Binder notes: a two-helix minibinder against sarcosine oxidase subunit gamma

The site posed a mixed chemical problem. Its main feature was a helix with tyrosines and a tryptophan on its surface, interspersed with acidic side chains, and a basic residue sat close by. A binder therefore had to cover greasy, aromatic surface while giving the charged groups suitable partners. The target was the gamma subunit of sarcosine oxidase from Alphaproteobacteria, part of an enzyme that oxidizes sarcosine. All structures and all shifts in binding described here came from computation, not from the bench.

Target sequence: MELEKMVFNLTSDKIKSETAINNRIAYDTGNQDEKHEIIIQDAGLVNIYNLRGSQRSSTFRKFFQLSLNVEVPNKACTFSSNDKTFVLQTSPDEWMILSNYNEIHQQVIELEKKLTKVHFAINNLSDQYQVIYISGEKSRFVLSKGCSIDLDPSVFGPKICAQTTLALTDITIFCTAKNSFTVICRNSYANYLVDWLEDASFDCSYKFLKS

Starting binder, 63 residues: SREERIRELEDLLMLIQARAADLREEMAAVDGIDPAKYEFDKRLLDRVEKAIRETKAELAALR

Structure prediction before any mutation:
Amino acid sequence: MELEKMVFNLTSDKIKSETAINNRIAYDTGNQDEKHEIIIQDAGLVNIYNLRGSQRSSTFRKFFQLSLNVEVPNKACTFSSNDKTFVLQTSPDEWMILSNYNEIHQQVIELEKKLTKVHFAINNLSDQYQVIYISGEKSRFVLSKGCSIDLDPSVFGPKICAQTTLALTDITIFCTAKNSFTVICRNSYANYLVDWLEDASFDCSYKFLKS
Amino acid sequence: SREERIRELEDLLMLIQARAADLREEMAAVDGIDPAKYEFDKRLLDRVEKAIRETKAELAALR
Repeated sequence: MELEKMVFNLTSDKIKSETAINNRIAYDTGNQDEKHEIIIQDAGLVNIYNLRGSQRSSTFRKFFQLSLNVEVPNKACTFSSNDKTFVLQTSPDEWMILSNYNEIHQQVIELEKKLTKVHFAINNLSDQYQVIYISGEKSRFVLSKGCSIDLDPSVFGPKICAQTTLALTDITIFCTAKNSFTVICRNSYANYLVDWLEDASFDCSYKFLKS
Repeated sequence: SREERIRELEDLLMLIQARAADLREEMAAVDGIDPAKYEFDKRLLDRVEKAIRETKAELAALR
């Protein structure tokens, strides 16, 4: 397991062993007896790939679905998932793939072998991005203070994703449950964004969790 | 590339400097009025100012 992780991560100048926000300490502003209104969590090391290919190619979509064992979204701003992997369609011919499980690396290698006769591009983005979980009944309230899209549940609910801004920083965001979100941002902005979320939550019971 | 990294850090520096200025204004507004909010903002400002120093140092090393 550790050797396989090391081998698959050797494509960068530096092997990533901790997240951009790993040095933050756990923080809690709520009363011991109260449920927290918003929880921000470092997701830890998450495998992230960007995949481009023609959504009109049945061969591309078939091998994509078979190799990752997940339904491929066919509508931009939606995502599909299984128990290990999320697949977001971020634009008509572009997908973002997230998995906490290192088997994704071998699945990508197998996909590349099968796509020899179709145009595609796949890039490992794991070393460039921070993943943050945001949950709680005030999640939309806090996010709406700086998010440039409408987060009302009627238009941004489960199975919906978007590429947008939060606090003037580019993010990818997707909704996994009524009050649960995953936010992806570039590592350089991650501490700024968590600091912004903490400040935006000053009037809420707030908790920050390490991975 | 080096040029892309420099631009990214320059954009970040502008953003966190603006954030620090906003925090200083907020702290001044609550100073002597809301001690808990003042101390909350002060701890946040300390982290932002550290980030400013680190960003400037990295930019200096790249330029």

On the target, the helical stretch from S188 to F202 supplied most of the surface, including Y189, Y192, D195, W196, E198 and D199. R186, L168, Y206 and the loop residues R24 and Y27 lay around it. The binder approached with two helices. Its first helix placed E8, L12, L15, I16 and R19 along the target helix, and its second contributed K37, F40, L44 and R47. Each candidate below was compared with the parent, meaning the best design at that point.

1. The first candidate combined three swaps in the binder, R5A, E8P and D41E. It was probably a much worse binder than the parent, which was kept. In the parent, R5 hydrogen-bonded to target S188, while E8 paired with target R186 and also touched S188 and Y189. D41 sat near target D199, a like charge that D41E would have retained. The model found no reliable placement for the candidate, so its new contacts could not be read. Proline tends to disrupt helices, and E8P fell within one, which may have contributed, but the three swaps were not separated.

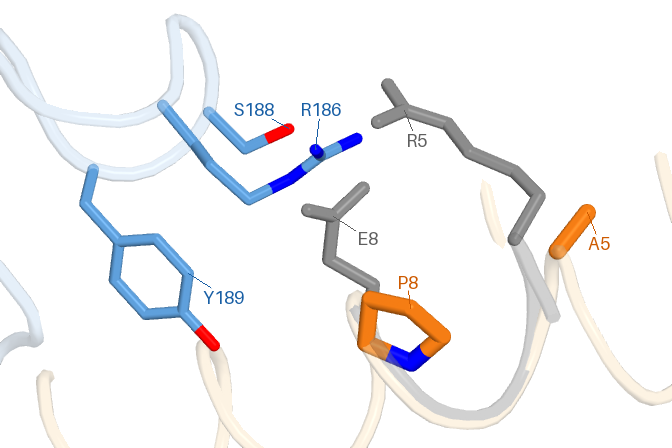
Close-up of R5A and E8P, with the old side chains in gray, the new ones in orange and target residues R186, S188 and Y189 in blue; the variant is laid onto the earlier design's pose. Here and below, any dashes link polar atoms that lie close in one sampled model; some don't hold up in repeat predictions, and the text doesn't count them.

2. The next candidate carried E8Q, F40R and D41A. Its predicted grip on the target loosened greatly, and the parent stayed in place. E8Q removed the negative charge that had faced target R186. F40R replaced an aromatic ring that had rested against target E198, D199 and F202, and D41A removed the acid near D199. On charge alone, an arginine beside E198 and D199 looks reasonable, yet no dependable pose emerged. The loss of the E8 charge may have mattered, though the combination cannot show which swap did the damage.

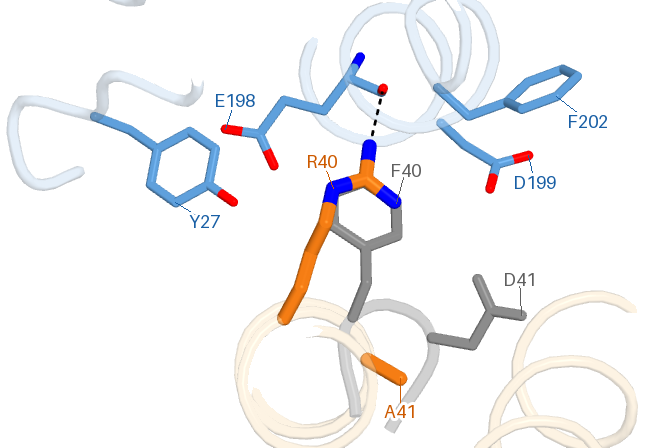
Close-up of F40R and D41A, with target residues Y27, E198, D199 and F202.

3. A single swap followed, L15Y, in the middle of the binder's first helix. With it, the binder was expected to bind far less tightly, so the parent was retained. L15 had nestled against target L168, Y189 and Y192, a largely greasy and aromatic patch. The tyrosine variant gave no trustworthy pose from which to read replacement contacts. A plausible reason is that the larger side chain, with its added hydroxyl, did not suit a spot filled by leucine.

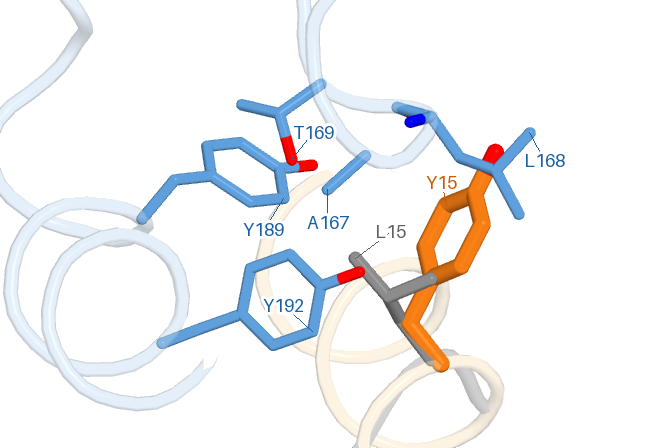
Close-up of L15Y laid onto the earlier design's pose, with target residues A167, L168, T169, Y189 and Y192.

4. The candidate E8D changed one acid for another on the binder's first helix. Relative to the parent, it seemed to disfavor complex formation strongly in the predictions, and it was not carried forward. E8 had formed a salt bridge with target R186, a hydrogen bond to S188 and contact with Y189. Aspartate keeps the negative charge but is shorter, and the model could not place this variant with confidence. The likely inference is that charge alone was not enough here and that glutamate's reach mattered too.

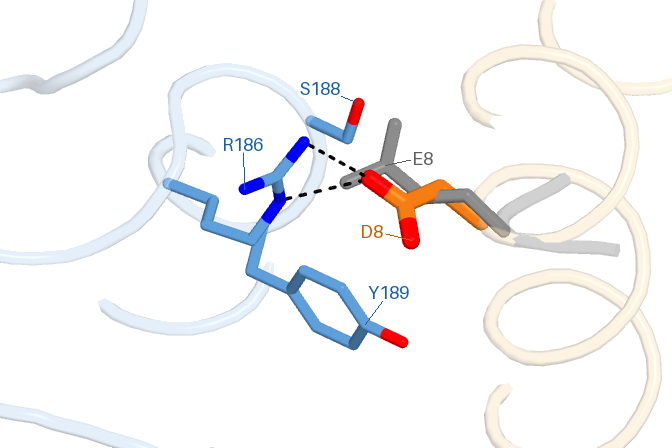
Close-up of E8D, with target residues R186, S188 and Y189.

5. In the next candidate, D11H replaced an acid on the first helix with histidine. For the binder in complex with the target, this was predicted to be a strongly affinity-enhancing change, and D11H became part of the new parent. D11 had only grazed target Y189. H11 formed a hydrogen bond to Y189 and lay against it, while the neighboring binder residue L12 also gained contact with target Y192. Histidine probably suited the tyrosine because it is both aromatic and polar.

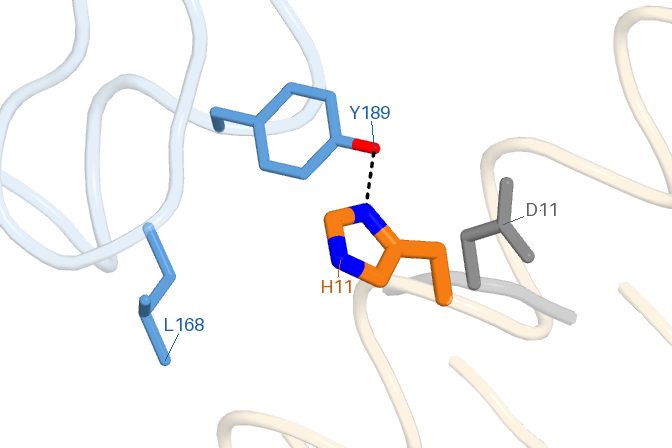
Close-up of D11H, with target residues L168 and Y189.

6. L44I exchanged one greasy side chain for another of the same size on the binder's second helix. Our model estimated that it boosted binding plainly, and the swap was carried forward with D11H. L44 had rested on target D199, whereas I44 touched both E198 and D199. The wider contact may account for the gain. Since size and polarity barely changed, the different branching of isoleucine is the most that can be suggested.

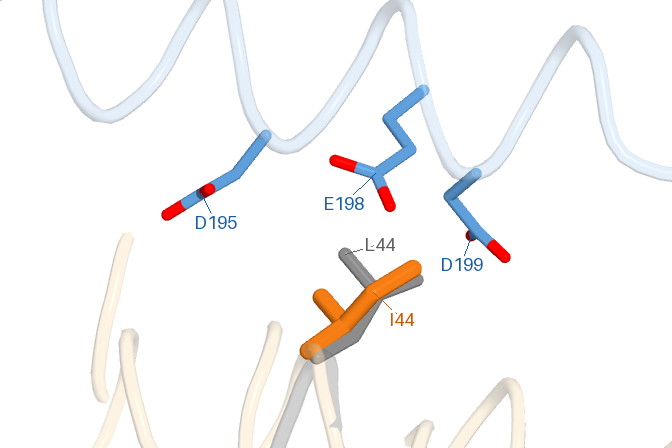
Close-up of L44I, with target residues D195, E198 and D199.

7. This candidate reversed two earlier swaps, with H11D and I44L, and added R19Y. It was probably a worse binder, by a plain margin, and the parent was kept. The binder also moved to a different pose. H11 had held target Y189, but D11 had no lasting contact. R19 had touched target W196 and paired with D199, while Y19 now met F63 and K114 and hydrogen-bonded to S67. L44 lay against E110 rather than E198 and D199. Because the whole binder had shifted, this result said little about R19Y at the original site.

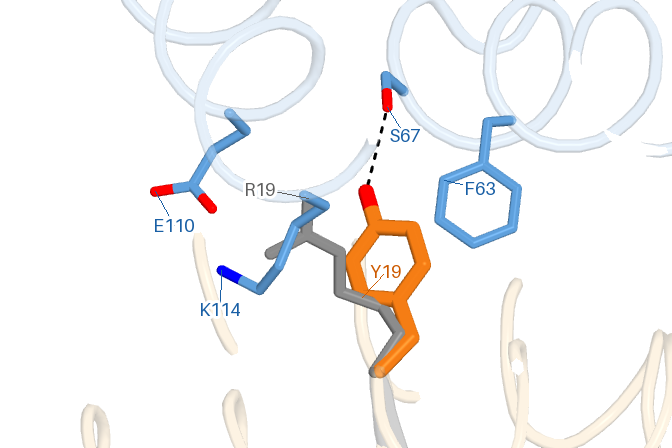
Close-up of R19Y, with the old binder laid onto the new pose and target residues F63, S67, E110 and K114.

8. T55V was a swap on the second helix, away from the target. The variant's predicted grip loosened greatly, and the parent was unchanged. T55 had made no steady contact with the target, and no credible pose was found for V55. The contacts therefore do not explain the loss. The two side chains are similar in size, but valine lacks threonine's hydroxyl; whether that affected the binder itself was not shown.

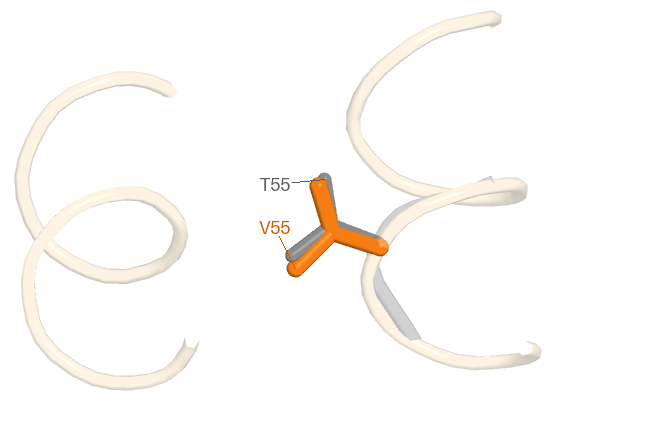
Close-up of T55V laid onto the earlier design's pose, with no target residue near enough to be drawn.

9. F40H put a smaller, more polar ring on the second helix. With it, the binder was expected to bind about as tightly as before, so the parent was not replaced. F40 had covered target E198, D199 and F202. H40 kept F202, gave up the two acids, and gained both contact and a hydrogen bond with target Y206. Nearby, binder I44 reached D195 and R47 touched R24. The new polar link may roughly have offset the lost coverage.

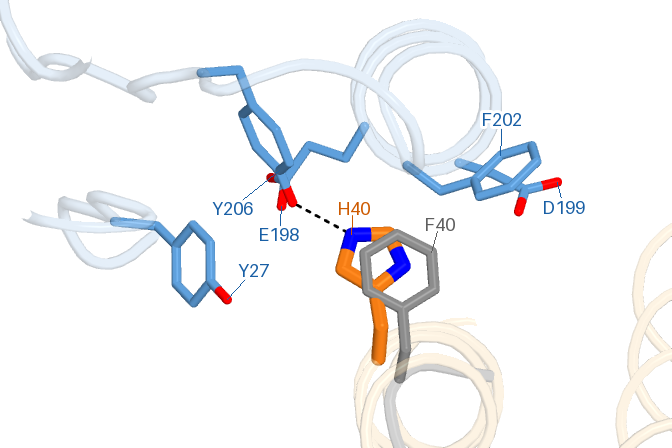
Close-up of F40H, with target residues Y27, E198, D199, F202 and Y206.

10. R19W placed a large aromatic side chain on the first helix. Relative to the parent, it seemed to disfavor the complex strongly, by prediction, and was left behind. R19 had touched target W196 and formed a salt bridge with D199. W19 covered more surface, meeting Y192, D195, W196 and D199, but no polar bond to D199 remained. Binder L15 also lost its contact with Y189. Extra aromatic contact probably did not repay the loss of a polar partner for D199.

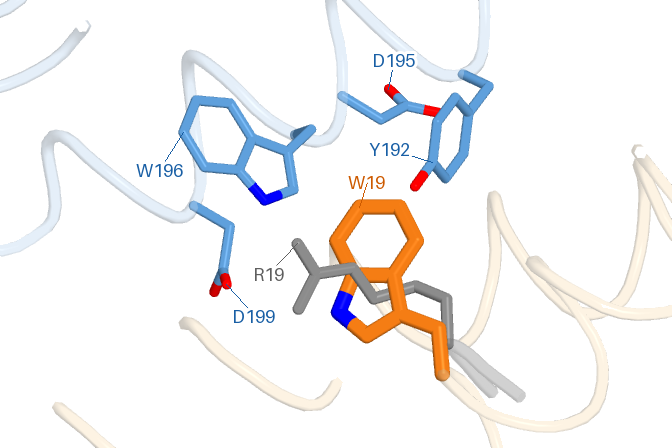
Close-up of R19W, with target residues Y192, D195, W196 and D199.

11. The next candidate joined L9F on the first helix with R43K and R47H on the second. In the complex, this set was predicted to be a strongly affinity-reducing change, and the parent remained. F9 gained contact with target S188. However, R43 had hydrogen-bonded to Y27 and paired with E198, while K43 only brushed Y27. R47 had bridged D195 and E198, whereas H47 kept just a hydrogen bond to D195. Binder R5 also lost its bond to S188. The weakened charge pairing is a likely cause, although the swaps were not tested apart.

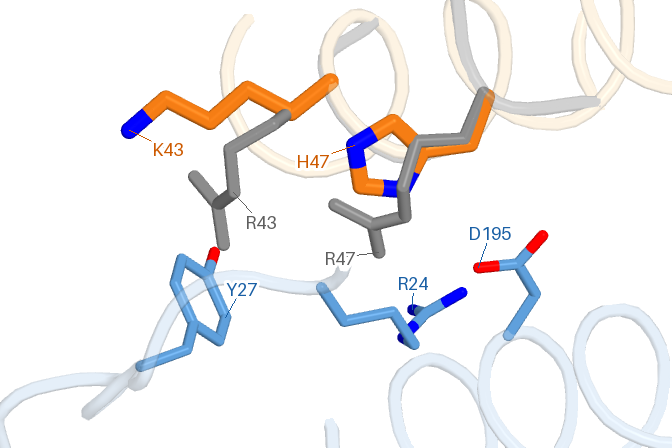
Close-up of R43K and R47H, with the old binder laid onto the new pose and target residues R24, Y27 and D195.

12. S1G altered the binder's first residue, in a loop. Our model estimated that it left binding essentially unchanged, and the parent was kept. Neither S1 nor G1 had steady contact with the target. Binder R47 gained some contact with target D195, with which it already shared a salt bridge. An end residue this far from the interface probably had little direct influence.

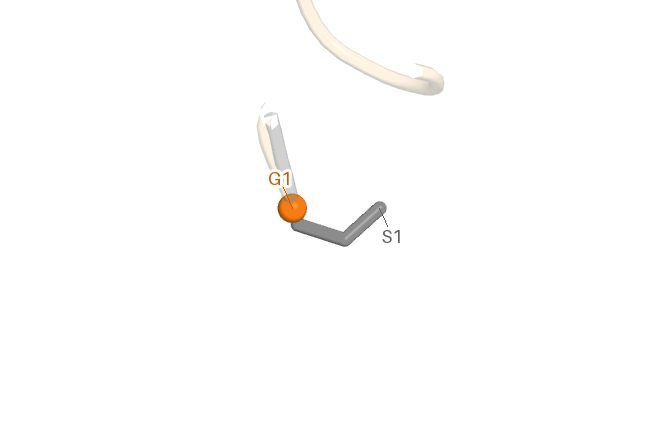
Close-up of S1G, with no target residue near enough to be drawn.

13. Here L12A, D41Y and R47F were combined. The result was probably a much worse binder, and the parent was retained. L12 had lain against target Y189 and Y192, and alanine offers much less greasy surface. D41Y removed an acid near D199, while R47F removed the positive charge that had paired with D195 and E198. No pose was solid enough to show what the new side chains did. Losing both greasy cover and a charge partner could explain the drop, but the shares remain unknown.

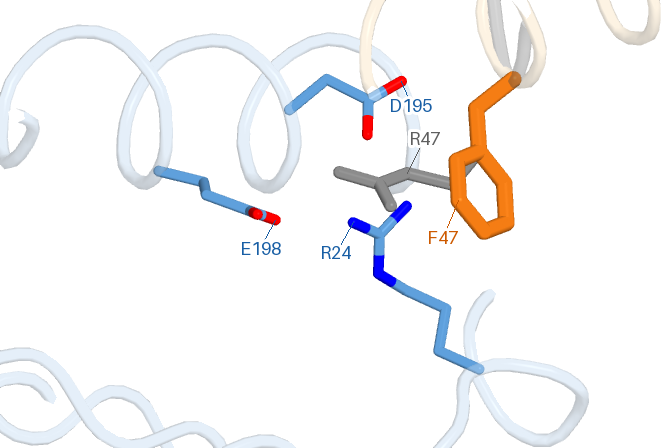
Close-up of R47F laid onto the earlier design's pose, with target residues R24, D195 and E198.

14. Three greasy positions changed together in L12M, L15A and I44V. The predicted grip loosened greatly, and the parent stood. L12 and L15 had covered Y189 and Y192, with L15 also reaching L168, while I44 had touched E198 and D199. The replacements stayed nonpolar, but L15A and I44V were smaller. The model again gave no pose worth interpreting. Lost bulk is a reasonable suspect, though no single swap can be blamed.

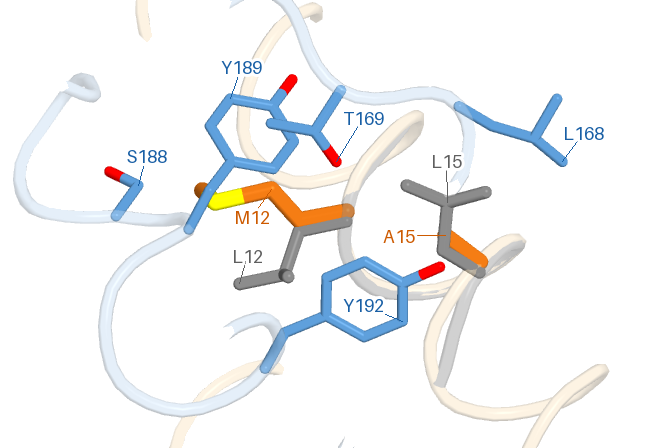
Close-up of L12M and L15A laid onto the earlier design's pose, with target residues L168, T169, S188, Y189 and Y192.

15. This candidate brought together R19Y, D31A and F40H. With them, the binder was expected to bind more tightly, by a plain margin, and all three were carried forward. Y19 exchanged R19's salt bridge with D199 for a hydrogen bond, kept W196 and added Y192. H40 again met F202 and Y206, while the loop residue at 31 touched nothing before or after. F40H alone had been about neutral, so the gain probably needed R19Y, D31A or the combination. Tyrosine's mix of ring and hydroxyl fits the contacts seen at 19.

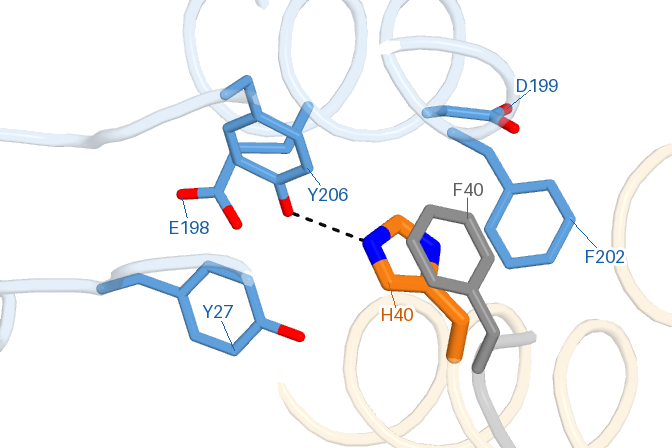
Close-up of F40H, with target residues Y27, E198, D199, F202 and Y206.

16. L12D put an acid in a greasy position on the first helix. Relative to the parent, it seemed to disfavor complex formation strongly, again by prediction, and was not adopted. L12 had rested against target S188 and Y189, and the aspartate variant yielded no pose that could be relied on. A charged side chain probably paid a price where leucine had offered nonpolar cover.

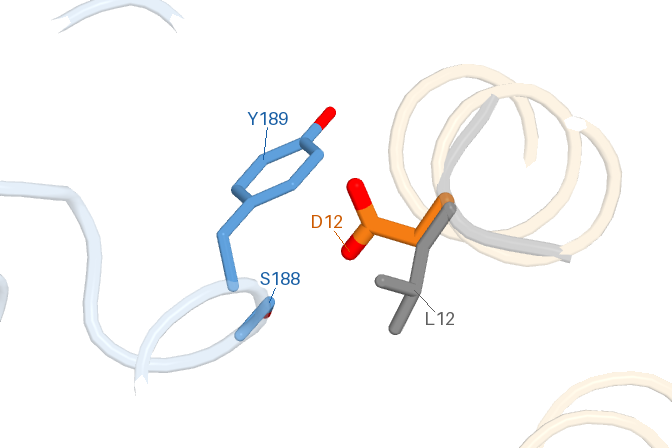
Close-up of L12D laid onto the earlier design's pose, with target residues S188 and Y189.

The best design overall was the parent from candidate 15, which carried D11H, R19Y, D31A, F40H and L44I. It was predicted to bind far better than the starting binder.

Final binder: SREERIRELEHLLMLIQAYAADLREEMAAVAGIDPAKYEHDKRILDRVEKAIRETKAELAALR

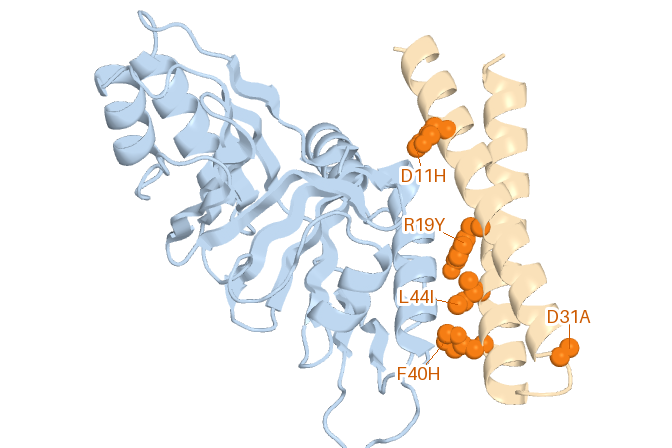
The whole final complex, with the target in pale blue, the binder in pale orange and the side chains that differ from the start as orange spheres.

What this target wants from a binder, as far as the predictions go, is a greasy first helix with well-placed polar groups, and a second helix that answers the target's acids. At position 8 they favor glutamate, facing R186 and S188; even aspartate fared far worse. At 11 they favor histidine against Y189. Positions 12 and 15 appear to need leucine-like cover for the tyrosine surface, since an acid at 12 and a tyrosine at 15 each did badly alone.

Position 19 seems to want a side chain that can both touch W196 and keep a polar link to D199. Arginine and tyrosine did so, while tryptophan covered more but lost the link. Tyrosine's own benefit remains unproven, because it arrived with other swaps. On the second helix, isoleucine is favored over leucine at 44, and phenylalanine and histidine look interchangeable at 40. Arginines at 43 and 47 suit D195 and E198, though their replacements were tested only in combinations.

The predictions advise against shortening E8, placing charge at 12, or trading polar links for sheer aromatic bulk at 19. They also urge care away from the interface: T55V fared badly without touching the target, for reasons the contacts do not reveal.